Side-chain swaps in a minibinder against a Bacteroidota HEAT repeat-containing protein

The starting design is a 65-residue minibinder with three helices. It meets its target, a HEAT repeat-containing protein from Bacteroidota (possibly a single domain of it), through its first two helices and the loop between them. All structures and binding effects described here are computed, and none has been measured.

Target sequence: MKFPTTPEDLKNELFNSVDKINQVGDLRIRQLIQILPKVSDEIIIEGIIQVFEDENRVDSVYTDQKYAGIILKKLNPKTEESAASILSRTLKNWNKSVEELPFWMKDNYGIESVKQVFSELEKTNLTSLESEKLKTMKRFLGIKS

Starting design: SLNPKDYFTQEQIAHAKRMIRYGLPKKDVKEHFHNLHPGESDGVLDELVDTFFEIVKKEIEAEEQ

On the binder's first helix, His15 hydrogen-bonds to the backbone of target Ser97, Arg18 forms a salt bridge with target Glu99, and Tyr22 rests against target Phe103 and Phe140. Leu24 and Pro25 in the binder's loop cover the target helix bearing Thr136, Arg139 and Phe140. On the binder's second helix, Lys27, Asp28 and Glu31 gather around target Lys96, while His32, Asn35 and Leu36 lie against target Tyr62. Each variant is compared with the parent, meaning the best design up to that point, and swaps always refer to binder residues.

The first variant carries H15F, replacing the histidine that bonds to the backbone of target Ser97. Introducing H15F is predicted to leave binding to the target intact. Phe15 cannot make that hydrogen bond and instead leans on target Glu99 and Phe140. The new packing may offset the lost polar contact, and the parent is unchanged.

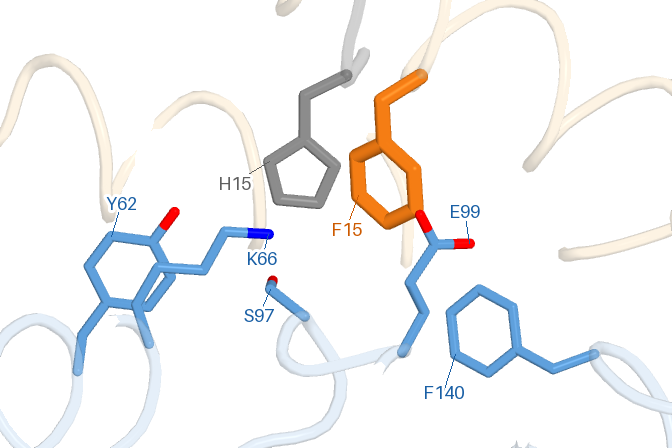
H15F near target Ser97, Glu99 and Phe140, with the old side chain in gray, the new one in orange and target residues in blue. The close-ups each come from a single predicted structure, whose polar contacts are dashed; a bond that most other predictions lack is treated as absent in the text.

Y22R replaces the first-helix tyrosine that lies against target Phe103 and Phe140. The swap is expected to weaken binding. The variant has no reliably modelled placement on the target and is dropped. A flexible, charged side chain is probably a poor match for two phenylalanine rings, particularly with target Arg139 nearby.

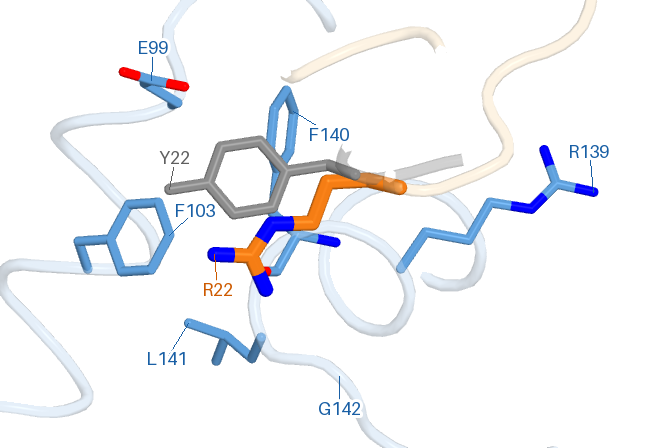
Y22R with target Glu99, Phe103, Arg139 and Phe140.

The next variant combines R18P, L24H and K27Q. In the parent, Arg18 pairs with target Glu99, Leu24 touches target Thr136, Arg139 and Phe140, and Lys27 pairs with target Glu132 while sitting close to the like-charged target Lys96. The predicted effect on binding is negative. No dependable complex emerges, and the swaps are discarded. Proline could disrupt the first helix, and histidine is more polar than the leucine it replaces, but the blame cannot be assigned to any one swap.

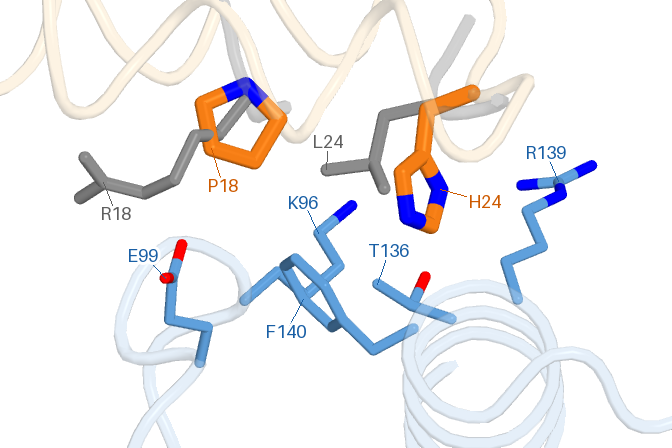
L24H and R18P, overlaid on the earlier design's pose, with target Lys96, Glu99, Thr136, Arg139 and Phe140.

E31K reverses the charge of a second-helix residue that forms a salt bridge with target Lys96. If the binder is given E31K, it will likely bind the target worse, according to the prediction. Its position on the target becomes uncertain, plausibly because an attraction to Lys96 has turned into a repulsion. Glu31 stays.

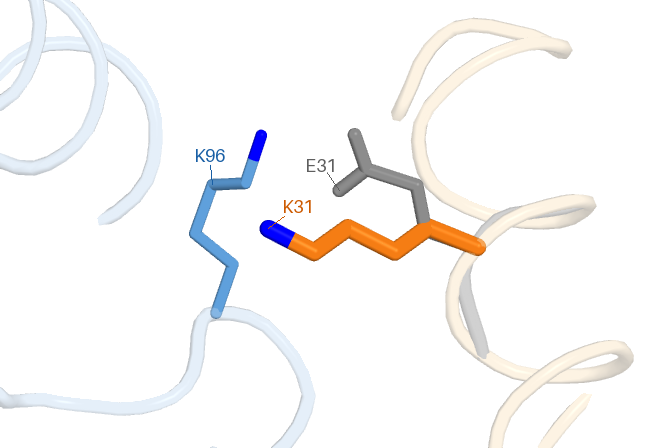
E31K, superimposed on the earlier design's pose, with target Lys96.

K27H alters only the second-helix lysine that pairs with target Glu132 and lies near target Lys96. With this swap, computed binding to the target gets better. His27 forms a hydrogen bond to Glu132. Being mostly uncharged, histidine probably relieves the repulsion from Lys96 while still offering the glutamate a polar partner. This variant becomes the parent.

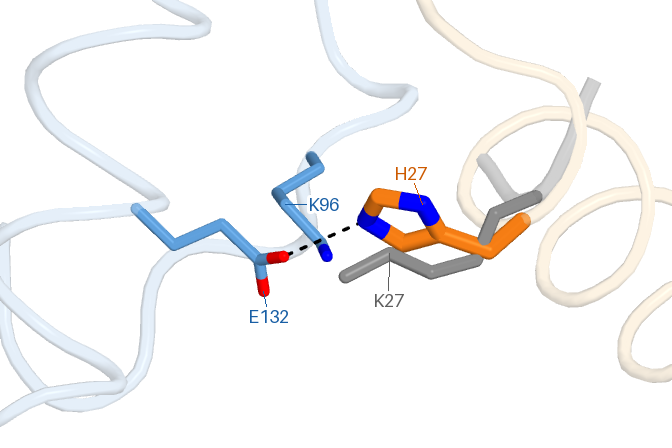
K27H with target Lys96 and Glu132.

M19I, D28S and H32L are made together. In the current parent, Met19 on the first helix touches target Ser97. Asp28 lies against target Lys96 in a salt bridge and hydrogen-bonds to target Thr136, although it is also close to the like-charged target Glu132. His32 contacts target Tyr62 and Ser97, with a hydrogen bond to the serine. Introducing these swaps is predicted to lower binding sharply, and the variant cannot be placed with confidence. Serine lacks the charge of Asp28 and leucine lacks the hydrogen-bonding groups of His32, so either loss could contribute, as could the branched isoleucine. None is kept.

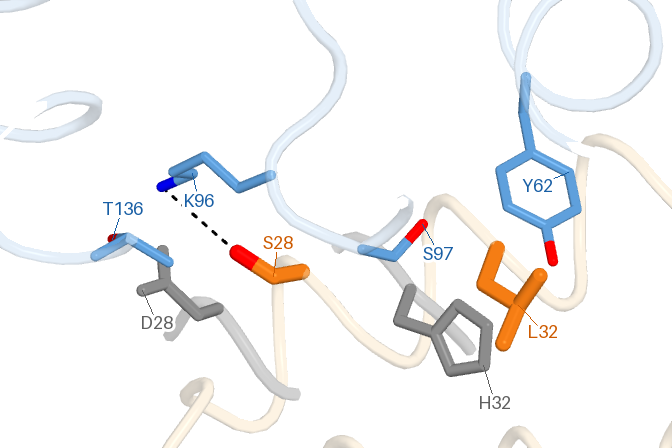
D28S and H32L with target Tyr62, Lys96, Ser97 and Thr136.

T9N and G39K fall in binder loops, and the accompanying E64Q falls near the end of the third helix. None of the original residues touches the target consistently. The combination is expected to improve binding. The new residues make no lasting contact either, so the contacts do not explain the gain. An effect on the binder's own conformation or overall charge is possible. All three swaps pass into the parent, with no way to divide the credit.

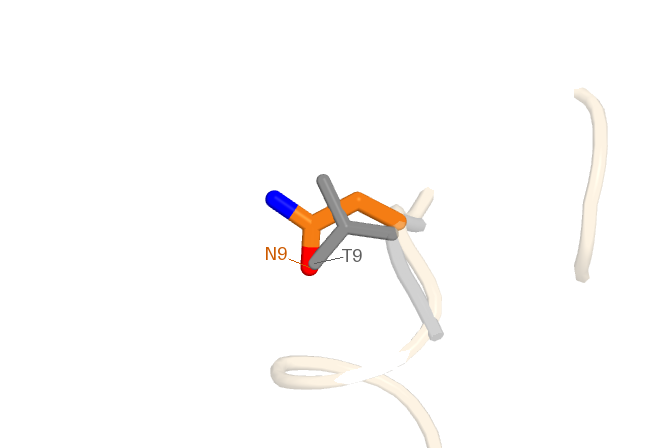
T9N, with no target residue near enough to be drawn.

Another variant brings together E11L, P25E and E31D. In this parent, Glu11 on the first helix only grazes target Lys66, Pro25 lightly brushes target Arg139, and Glu31 keeps its salt bridge to target Lys96. The computed effect on binding is strongly negative. No trustworthy arrangement of the complex is found, and the parent stands. Aspartate preserves the charge at position 31 but may not reach as well, and losing proline may loosen the loop. These possibilities cannot be separated from each other or from the loss of charge at position 11.

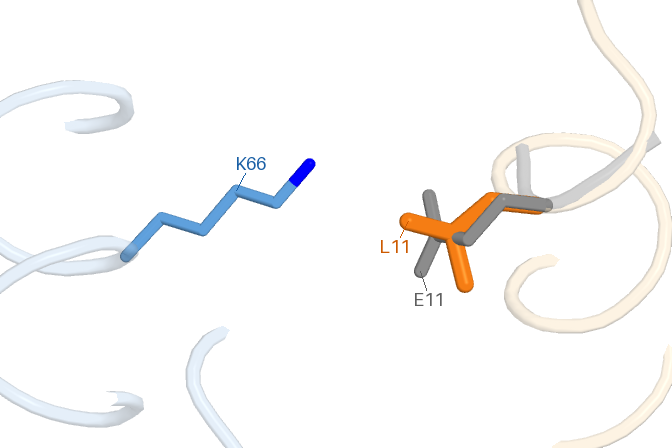
E11L, overlaid on the earlier design's pose, with target Lys66.

Y22M, P25E and D28W change the tyrosine against target Phe103 and Phe140, the proline beside target Arg139, and the aspartate that engages target Lys96 and Thr136. Given these swaps, the binder is predicted to bind the target much worse. It has no well-defined placement and is set aside. The loss of an aromatic ring and the substitution of a bulky tryptophan for a small acid are both plausible causes. P25E is shared with the preceding variant but is not isolated in either.

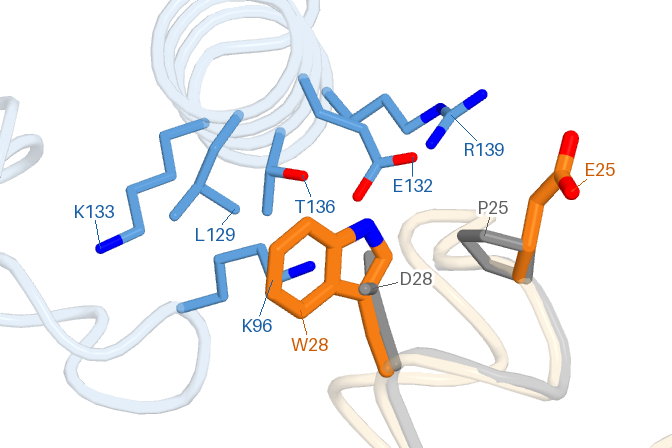
D28W and P25E, superimposed on the earlier design's pose, with target Lys96, Glu132, Thr136 and Arg139.

Y22F removes only the hydroxyl from the ring that meets target Phe103 and Phe140. Here, predicted binding to the target gets much worse. Phe22 still touches both phenylalanines, so the contacts do not account for the size of the loss. Taken with Y22R, the result suggests that the position needs the ring and its polar tip together, although no hydrogen bond from the hydroxyl to the target is identified. Tyr22 is retained.

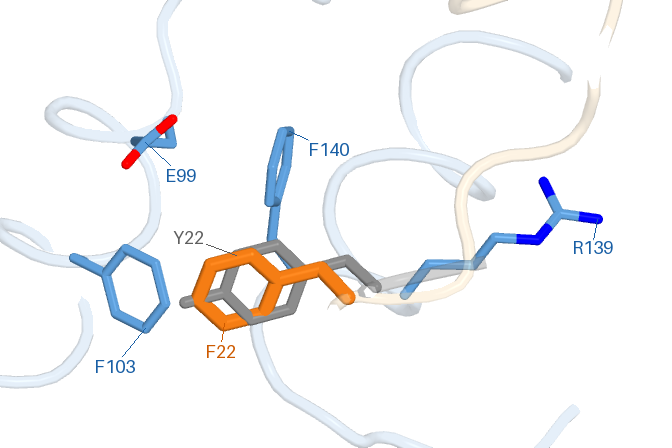
Y22F with target Glu99, Phe103, Arg139 and Phe140.

R18Q neutralizes the first-helix arginine that pairs with target Glu99. Introducing it is predicted to leave binding about where it was. Gln18 has no persistent contact with the target, but binder His15 trades its contacts with target Ser97 for packing and a hydrogen bond with Glu99. Binder Asn35 also gains a hydrogen bond to target Asn95. These adjustments may compensate for the missing salt bridge, and the parent keeps Arg18.

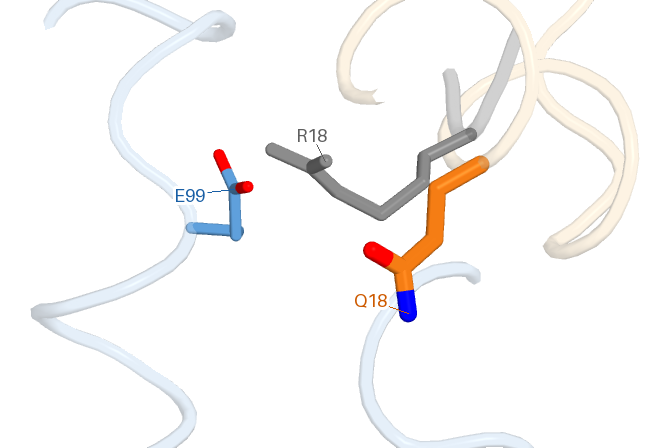
R18Q with target Glu99.

N35Q lengthens by one methylene a second-helix side chain that rests on target Tyr62. The swap is expected to improve binding substantially. Gln35 keeps the Tyr62 contact and adds hydrogen bonds to target Asn95 and Ser97. The extra length probably lets the amide reach this target loop without giving up its place against the ring. This variant becomes the parent.

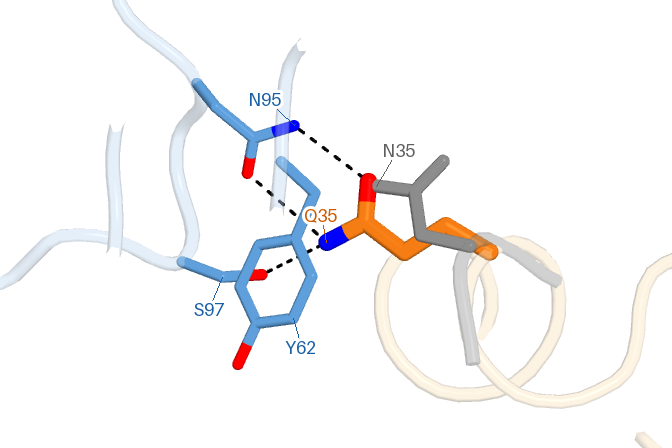
N35Q with target Tyr62, Asn95 and Ser97.

E11D shortens Glu11, which in the new parent forms a salt bridge with target Lys66. Its computed effect on binding is neutral. Asp11 has no regular contact with the target, which suggests that this salt bridge contributes little. The swap is not carried forward.

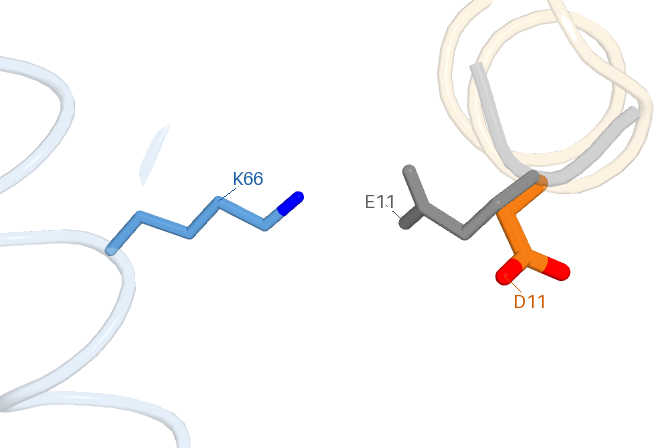
E11D with target Lys66.

L24A, P25I and H32Y come as a set. In the parent, Leu24 lies against target Thr136 and Phe140, Pro25 against target Arg139, and His32 against target Tyr62 and Ser97, hydrogen-bonding to the latter. With this set, the binder will likely bind the target far worse in the model. The complex is not predicted reliably, and the parent is unchanged. Alanine may leave a gap, isoleucine may reshape the loop and tyrosine may crowd the site of His32, but their separate effects are unknown.

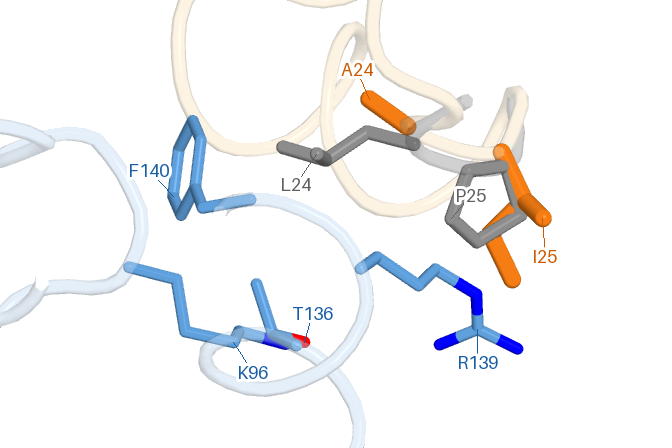
L24A and P25I, overlaid on the earlier design's pose, with target Lys96, Thr136, Arg139 and Phe140.

R18H places a shorter, ring-shaped side chain where arginine pairs with target Glu99. For this variant, modelled binding gets worse. His18 makes no sustained target contact, while binder His15 gains a hydrogen bond to Glu99 and binder Met19 comes against target Phe140. R18Q gave up the same salt bridge in an earlier parent with no predicted cost, so that loss alone is an incomplete explanation. Histidine may suit this helical position less well than glutamine, or the bridge may matter more in this parent. Arg18 remains.

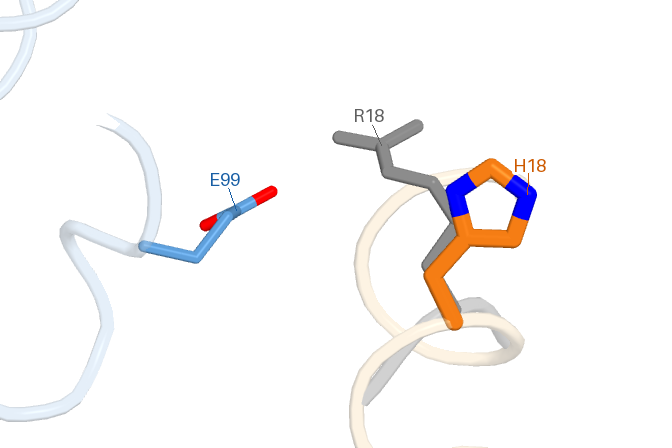
R18H with target Glu99.

H15W enlarges the histidine that touches target Ser97 and bonds to its backbone. Introducing H15W is predicted to lower binding greatly. Trp15 still touches Ser97 and hydrogen-bonds to target Glu99, but the backbone bond is gone, and binder Met19 and Leu36 lose their contacts with target Ser97 and Tyr62, respectively. Because phenylalanine was tolerated in the starting design without that bond, the likelier cause is the larger ring displacing its neighbors. The swap is not kept.

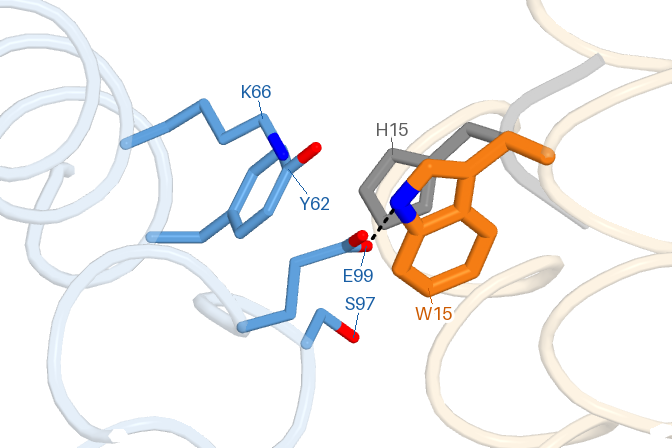
H15W with target Tyr62, Lys66, Ser97 and Glu99.

The best design overall is the N35Q variant, which carries T9N, K27H, N35Q, G39K and E64Q. It is predicted to bind far better than the starting design, and its interface is modelled with confidence. The hydrogen bond from His27 to target Glu132 is not among its final contacts, so any lasting benefit of K27H may lie in removing a positive charge.

Final design: SLNPKDYFNQEQIAHAKRMIRYGLPKHDVKEHFHQLHPKESDGVLDELVDTFFEIVKKEIEAEQQ

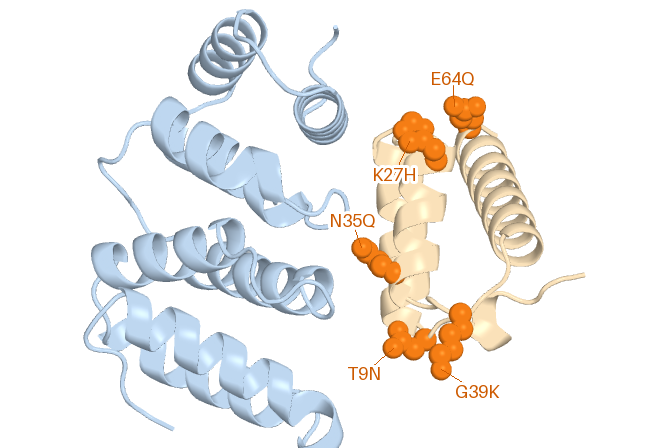
The whole final complex, with the target in pale blue, the binder in pale orange and side chains that differ from the start as orange spheres.

Against this target, the predictions favor a binder that holds the loop of target Asn95, Lys96 and Ser97 with polar side chains and covers the aromatic residues on either side. Around target Lys96, they favor acids at binder positions 28 and 31 and histidine over lysine at 27. At binder position 35 they favor glutamine, long enough to bond with target Asn95 and Ser97 while resting on target Tyr62, alongside binder His32 and Leu36. Target Phe103 and Phe140 are best met by tyrosine at binder position 22, with binder Leu24 and Pro25 covering the adjacent surface. The evidence for binder positions 24, 25, 28 and 32 is less direct, since they were changed only in combinations. Binder position 15 accepts histidine or phenylalanine, 18 accepts arginine or glutamine, and 11 accepts either acid, each in the parent where it was tried. The predictions argue against lysine facing target Lys96, arginine or phenylalanine at binder position 22, histidine at 18 and a ring as large as tryptophan at 15.